The nanobody covers a compact patch of RuvC, a bacterial enzyme that cuts Holliday junctions during DNA recombination. One side of the patch is helical, with acidic, polar and small greasy side chains. Beside it lies a strand edge with exposed backbone, and a lysine sits at the rim. A good binder has to satisfy all three.

Nothing here was tested at the bench: the structures and the verdicts on binding are all computational predictions. Numbering runs straight along each chain.

Target, RuvC: MRILGIDPGYAIVGFGALDYTRNTFTTLQYGAITTKAHTTFEDRLSEIYDDMTQLLAAVKPDAMAIETLFYTTNQKTVIAVAEARGVLLLCARQAGVPVFEYTPLQVKQSVSGYGKATKKQVQEMTRTLLKLPAVPKPDDTADALAMAICHAYSYRSKQYGVALTKRQQMGYF
Starting nanobody: QVQLVESGGGLVQAGGSLRLSCAASGSISDFLAHGWYRQAPGKQRELVAAIASDGDIKYADSVKGRFTLSRDNAKNTVYLQMNSLKPEDTAVYYCNVLEGQFYWGQGTQVTVSS

Modelled complex:
Amino acid sequence: MRILGIDPGYAIVGFGALDYTRNTFTTLQYGAITTKAHTTFEDRLSEIYDDMTQLLAAVKPDAMAIETLFYTTNQKTVIAVAEARGVLLLCARQAGVPVFEYTPLQVKQSVSGYGKATKKQVQEMTRTLLKLPAVPKPDDTADALAMAICHAYSYRSKQYGVALTKRQQMGYF
Amino acid sequence: QVQLVESGGGLVQAGGSLRLSCAASGSISDFLAHGWYRQAPGKQRELVAAIASDGDIKYADSVKGRFTLSRDNAKNTVYLQMNSLKPEDTAVYYCNVLEGQFYWGQGTQVTVSS
Repeated sequence: MRILGIDPGYAIVGFGALDYTRNTFTTLQYGAITTKAHTTFEDRLSEIYDDMTQLLAAVKPDAMAIETLFYTTNQKTVIAVAEARGVLLLCARQAGVPVFEYTPLQVKQSVSGYGKATKKQVQEMTRTLLKLPAVPKPDDTADALAMAICHAYSYRSKQYGVALTKRQQMGYF
Repeated sequence: QVQLVESGGGLVQAGGSLRLSCAASGSISDFLAHGWYRQAPGKQRELVAAIASDGDIKYADSVKGRFTLSRDNAKNTVYLQMNSLKPEDTAVYYCNVLEGQFYWGQGTQVTVSS
């Protein structure tokens, strides 16, 4: 199963592409989409659209995992990220790639087994699980890889949960 | 680090042909995509054609059947053969490599006169 993890933003969009088969991760590639400073916000969204469209075409993921957007105290930044995130979702829809959302708590618990883990602890566990020589930079890239790991583990758990529900419906116990 | 060297742009009459080339230096065994974008005056940059690391090629609908992308793996070079050129193909053509980030060439001008 090929998974594309996305850490949304308008200046930097982190991405990480993984294959997950037989309980083993293979890192395909990771990096970031960056937009030009001192251009209009609409120009930045256009850059994100173009780059994300190319990224999806090159990776051909079976699933895209993206962080759930939470309301914060910086209302202006949250609105800008939400608008950029909307473009990323549109690209995935147009490419026929199913999207799965995860909270920071879900990522922390899934990757590190510890819901109170710091971002740095999650980034280090991501490095360890993927057998990388260093924590990827920028931080958005490492966060995107962590998102993909979270989906790999959650999809497997969700698949077993669905199967159990079918057995309950058919009267297996 | 990836460096890109572009060539092959110029002026051509409608119905003519051009061949663009882009050589990439550095480690390209890890690239995700290598190809061409274009930007006409007053328009947004658009994908023209790109080859993925698995050999799959995507074309913009506007160029399908007229443009052919090929890659020489030994030279780390992509070629864009542009046939049946139209005035609307007039643009700056940019070579692009996706390897951890998006690398862009300086661009080469293609002008198609009517």

On the target, the helices contribute D50, D51, Q54, L55, A57, A58 and V59, the strand region Q29 to I33, and the rim K60. The starting nanobody is the first current lead. Each mutant changes one or two of its residues, and replaces it only if predicted to bind more tightly.

### G100V and F102A

Can CDR3 take a bulkier residue at 100 and a smaller one at 102? In the current lead, the backbone of G100 hydrogen-bonds to target Q29 and to the backbone of A32, while F102 packs against I33, D51 and Q54.

The double mutant is predicted to bind more weakly, so the lead stands. Its modelled pose is too uncertain to read new contacts. Losing the aromatic ring may contribute, but the pair doesn't separate the two effects.

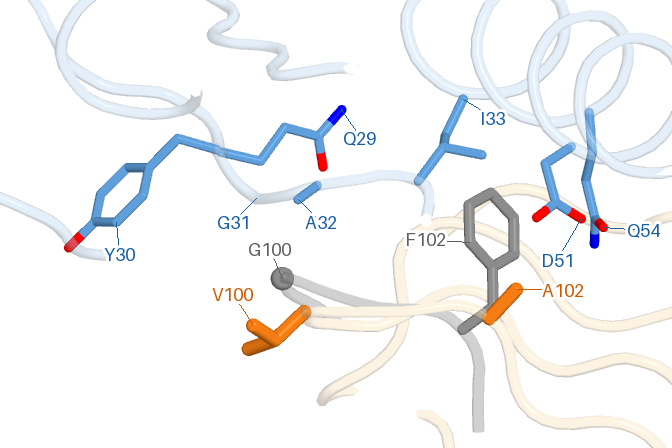
G100V and F102A near target residues Q29, A32, I33, D51 and Q54, with the old side chains gray, the new ones orange and the target blue. Throughout, dashed lines are the polar contacts of just the one model drawn; a bond that most other predictions lack is treated as absent in the text.

### H34S

What does a small polar residue do at 34, in CDR1? H34 has no lasting contact with the target.

This mutant, too, is predicted to bind more weakly, and the lead is unchanged. The new pose can't be trusted in detail, and the old contacts offer no explanation.

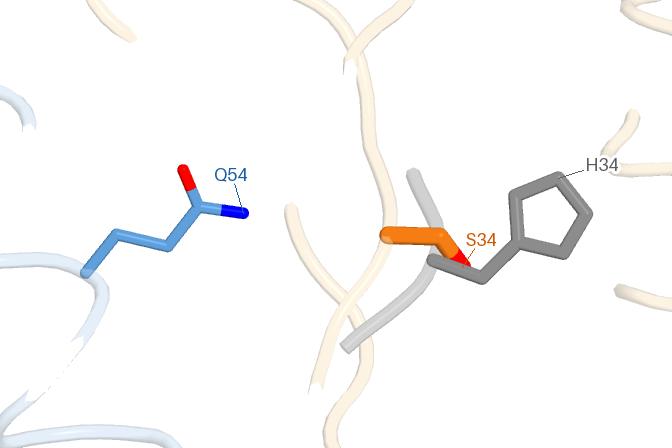
H34S, with target residue Q54.

### L98H and G100A

Would CDR3 accept histidine at 98 together with a methyl group at 100? L98 rests against target L55, and G100 supplies the backbone hydrogen bonds to Q29 and A32.

Weaker binding is predicted for the pair, and neither substitution is kept. No reliable contacts emerge for H98 or A100. Histidine is more polar than leucine, a likely poorer partner for L55, though G100A may share the blame.

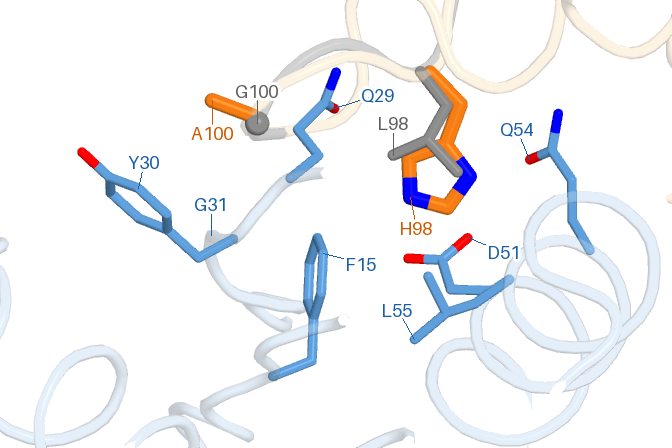
L98H and G100A laid onto the earlier design's pose, near target residues Q29, Q54 and L55.

### A33V

Is there room for a larger greasy side chain at 33? A33, in CDR1, only grazes target Q54 and A58.

Valine is predicted to make the nanobody bind more weakly, so A33 stays. The model doesn't settle on a dependable pose. The added bulk, with no polar group to offer Q54, is a possible reason.

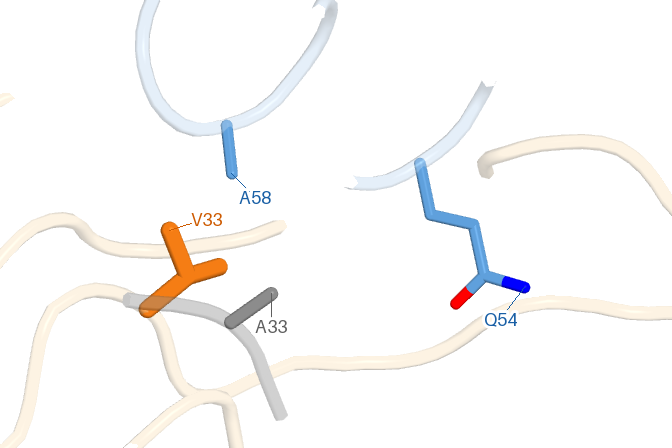
A33V, facing target residues Q54 and A58.

### D54G

How much does the acid at 54 matter? D54, in CDR2, forms a salt bridge with target K60.

Removing its side chain is predicted to weaken binding, and the current lead keeps D54. The mutant's contacts can't be read with confidence, but glycine has no charge to pair with the lysine, which probably explains the loss.

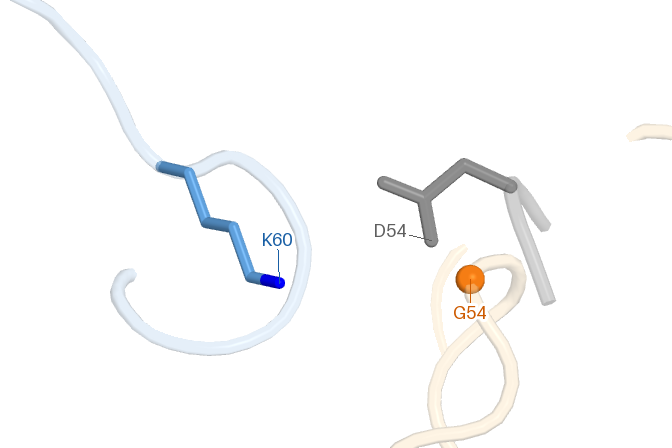
D54G, beside target residue K60.

### L32Q

Can glutamine stand in for leucine at 32? L32, in CDR1, packs against target Q29.

The mutant is predicted to bind more weakly, leaving L32 in place. Its placement on the target is unclear. Glutamine is similar in size but polar, so a loss of greasy packing is the likelier cause.

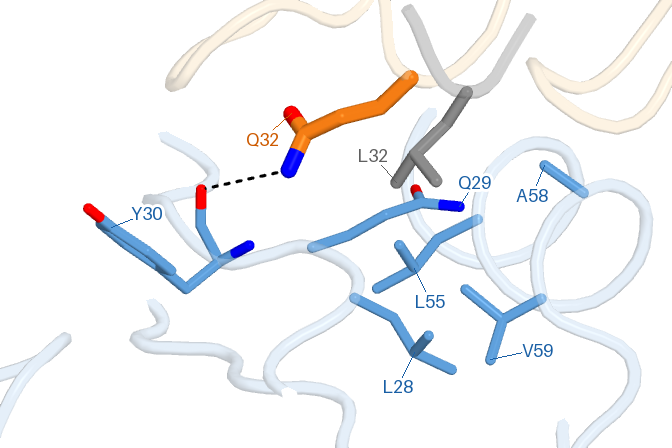
L32Q, with target residues Q29, L55 and A58 among those nearby.

### D56E

If the charge is kept but the side chain lengthened, does position 56 still work? D56, in CDR2, both packs on target K60 and forms a salt bridge with it.

Even this mild substitution is predicted to bind more weakly, and D56 remains. The model gives no firm view of E56. Since the charge is unchanged, the extra length may be what suits the site less well.

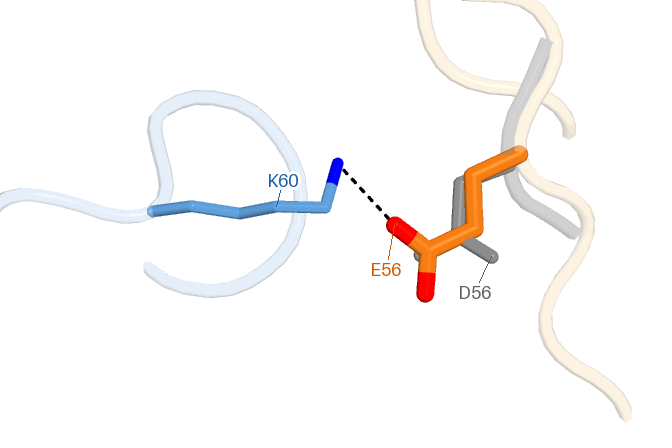
D56E, next to target residue K60.

### D56S and L98T

What if both CDR2 and CDR3 receive small, neutral, polar residues? D56 holds K60 by charge and packing, and L98 covers L55.

The double mutant is predicted to bind more weakly, so both original residues stay. Neither new residue has a trustworthy set of contacts. Serine can't replace the lost negative charge, but L98T also trims a greasy contact, and the two can't be told apart.

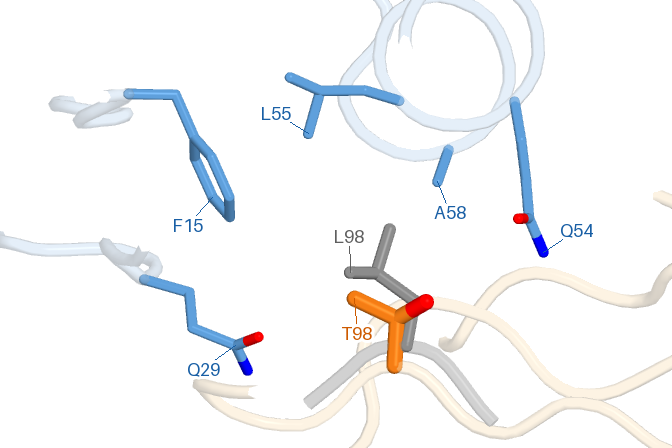
L98T laid onto the earlier design's pose, with target residues L55, Q54 and A58.

### D54K and G100P

Can position 54 carry the opposite charge while proline enters at 100? D54 pairs with K60, and the backbone of G100 bonds to Q29 and A32.

Binding is predicted to be weaker, and the lead doesn't change. The pose is again unresolved. Lysine facing lysine should repel, a plausible part of the loss, with G100P an equally open suspect.

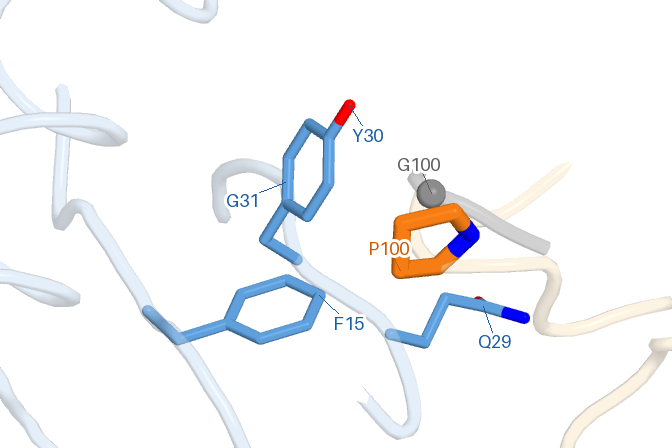
G100P laid onto the earlier design's pose, near target residues Q29, Y30 and G31.

### D54N and Q101I

Is a neutral amide enough at 54, with a greasy residue at 101? D54 makes the salt bridge to K60, while Q101, in CDR3, just brushes A32.

The answer is a mutant predicted to bind more weakly, and the lead is retained. Its interface can't be read reliably. Asparagine resembles aspartate in shape but lacks its charge, which may matter here; the effect of Q101I is not isolated.

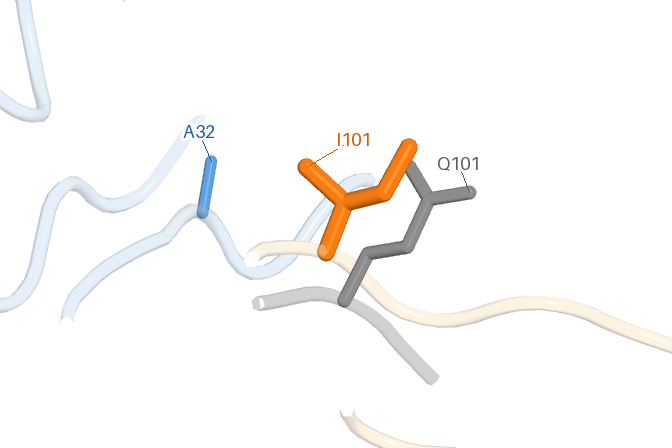
Q101I, beside target residue A32.

### F31R and F102M

Can two phenylalanines give way, one to arginine and one to methionine? F31, in CDR1, touches Q29 only lightly, whereas F102 packs on I33, D51 and Q54.

Together the substitutions are predicted to weaken binding, so both rings stay. The modelled complex is too unsure to show what R31 and M102 do. Methionine is greasy but not aromatic, so a lost ring at 102 is one candidate cause.

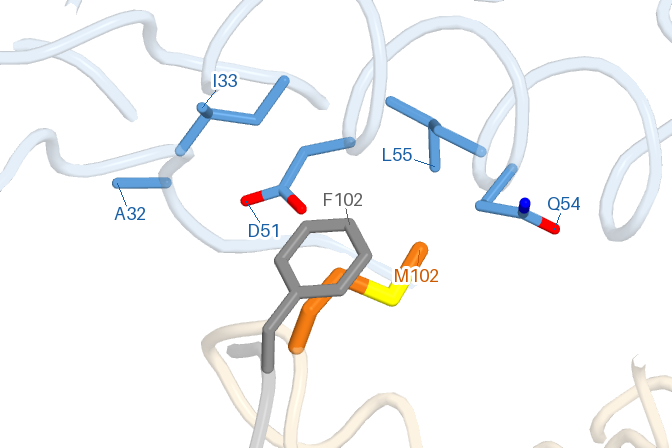
F102M, with target residues I33, D51, Q54 and L55.

### A33S and E99Y

What happens when CDR1 gains a hydroxyl and CDR3 swaps an acid for an aromatic ring? A33 lightly touches Q54 and A58, and E99 has only a faint contact with Q29.

This mutant is predicted to bind more tightly and becomes the current lead, carrying S33 and Y99 forward. S33 now hydrogen-bonds to Q54, and Y99 packs on Q29. Both gains may help, but the pair doesn't show which matters more.

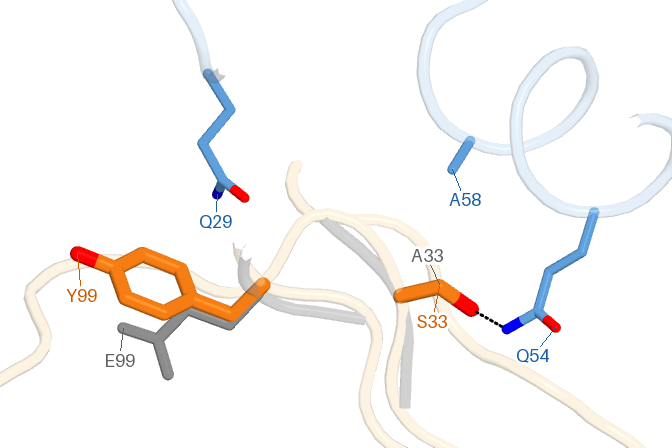
A33S and E99Y, with target residues Q29, Q54 and A58.

### D30N and H34S

Does CDR1 tolerate losing a charge at 30 and a ring at 34? The backbone of D30 hydrogen-bonds to Q29, and H34 makes no steady contact.

The double mutant is predicted to bind more tightly, so N30 and S34 join the lead. Yet the contacts are the same as before: N30 keeps its backbone bond, and S34 still touches nothing steadily. They don't explain the gain, nor why H34S alone looked weaker in the starting nanobody.

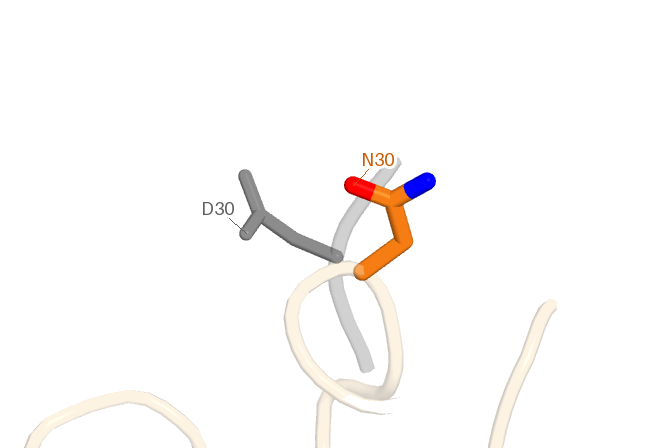
D30N, with no target residue close enough to be drawn.

### S33A and F102E

Can the lead do without the hydroxyl at 33 while an acid replaces the ring at 102? S33 hydrogen-bonds to and packs on Q54, and F102 packs on D51 and Q54.

Binding is predicted to be much weaker, and both substitutions are dropped. No dependable pose remains. Putting a charged chain where an aromatic one packed is a likely contributor, though S33A changes too.

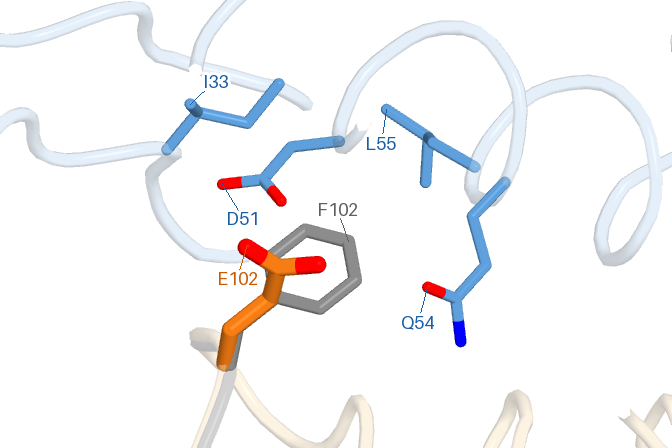
F102E laid onto the earlier design's pose, near target residues I33, D51, Q54 and L55.

### Q101L and F102R

Would a positive charge fare differently at 102, with leucine beside it? Q101 barely reaches A32, while F102 packs on D51 and Q54.

This mutant is also predicted to bind much more weakly, and the lead holds. Its contacts are not resolved. Arginine could in principle attract D51, so charge alone seems a poor explanation; the missing aromatic packing fits better, with Q101L unseparated.

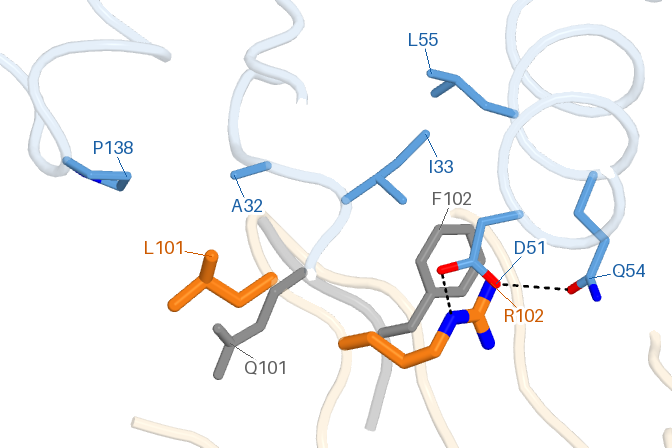
Q101L and F102R, with target residues A32, D51, Q54 and L55.

### S33A and D56E

What if 33 returns to alanine and the acid at 56 is lengthened? S33 bonds to Q54, and D56 packs on and pairs with K60.

The prediction is weaker binding, so S33 and D56 stay. This time the contacts are readable: E56 keeps both its packing and its salt bridge, but A33 merely skims Q54 and A58. The lost hydrogen bond is a reasonable suspect, without clearing D56E.

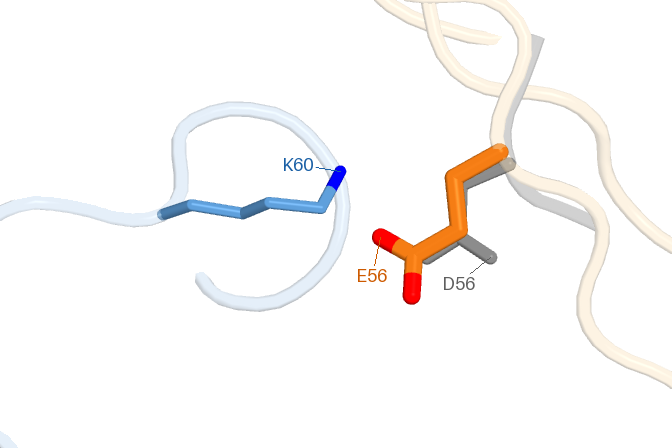
D56E, with target residue K60.

### N96D

Does an acid work as well as an amide at 96? N96, in CDR3, hydrogen-bonds to target Q54.

It is predicted to bind more weakly, and N96 is kept. D96 has no steady contact with the target. The new negative charge, on a patch that already holds D50 and D51, may be unwelcome.

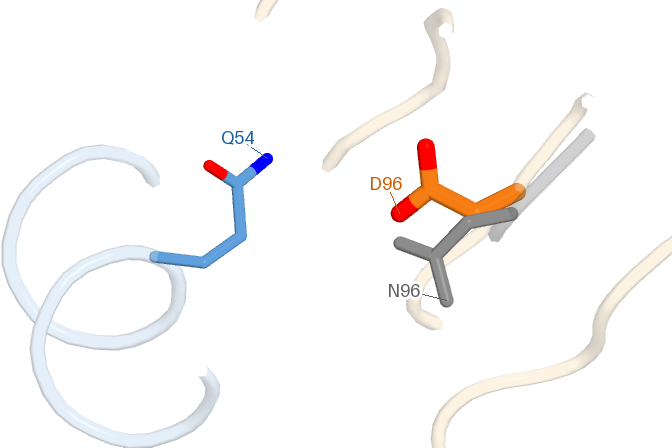
N96D, facing target residue Q54.

### A52Y

Can CDR2 use a large aromatic side chain at 52? A52 makes only slight contact with A58 and K60.

The mutant is predicted to bind much more tightly and becomes the lead. Y52 packs on A57 and A58 and hydrogen-bonds to Q54. In exchange, the bonds to Q54 from S33, Y37 and N96 disappear. The broad new packing probably outweighs them.

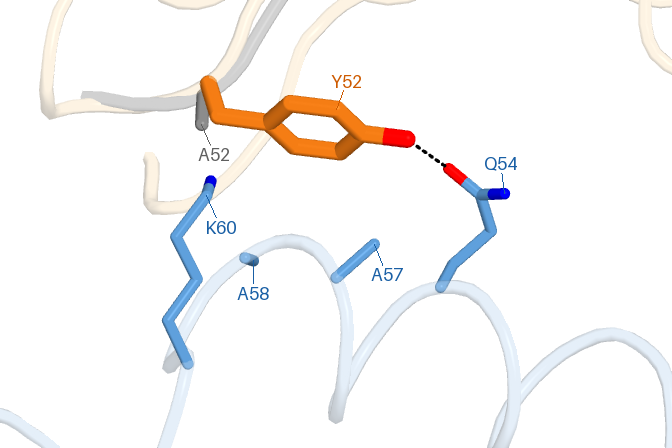
A52Y, with target residues Q54, A57, A58 and K60.

### The best design

The A52Y mutant is the best overall, predicted to bind much more tightly than the starting nanobody. It combines D30N, A33S, H34S, A52Y and E99Y.

Final nanobody: QVQLVESGGGLVQAGGSLRLSCAASGSISNFLSSGWYRQAPGKQRELVAAIYSDGDIKYADSVKGRFTLSRDNAKNTVYLQMNSLKPEDTAVYYCNVLYGQFYWGQGTQVTVSS

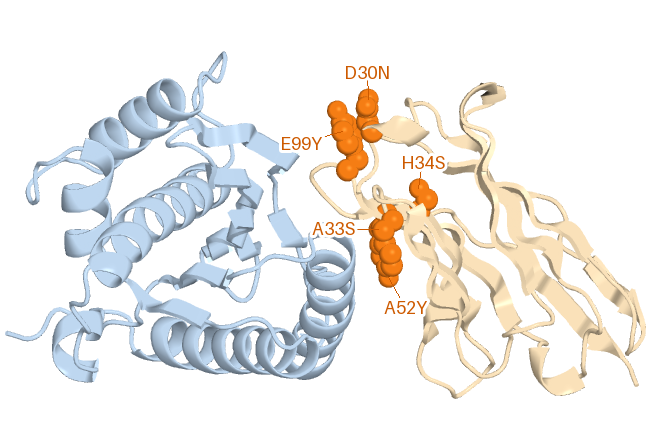
The whole final complex, with the target pale blue, the nanobody pale orange and the changed side chains as orange spheres.

### What this target wants from a binder

The predictions favor an aromatic side chain at 52, where tyrosine can cover A57 and A58 and still bond to Q54. They also favor phenylalanine at 102: alanine, methionine, glutamate and arginine all accompany weaker binding there, though always alongside a second substitution.

K60 wants acids. At 54, glycine alone weakens the prediction, and asparagine and lysine do no better in pairs. At 56, aspartate looks better than the longer glutamate, even though glutamate can keep the salt bridge.

Leucine suits 32, and probably 98, where only paired substitutions were tried. Glycine at 100 looks worth keeping for its backbone bonds to Q29 and A32, with the same caution. Tyrosine at 99 and serine at 33 arrived together, so their shares are unknown; valine at 33 is disfavored.

Q54 can be satisfied in more than one way, so a lost hydrogen bond there need not be fatal if better packing replaces it. Avoid positive charge facing K60, acid at 96, and trading greasy or aromatic contacts for polar ones. Treat 30 and 34 as open questions, since their contacts don't explain their effect.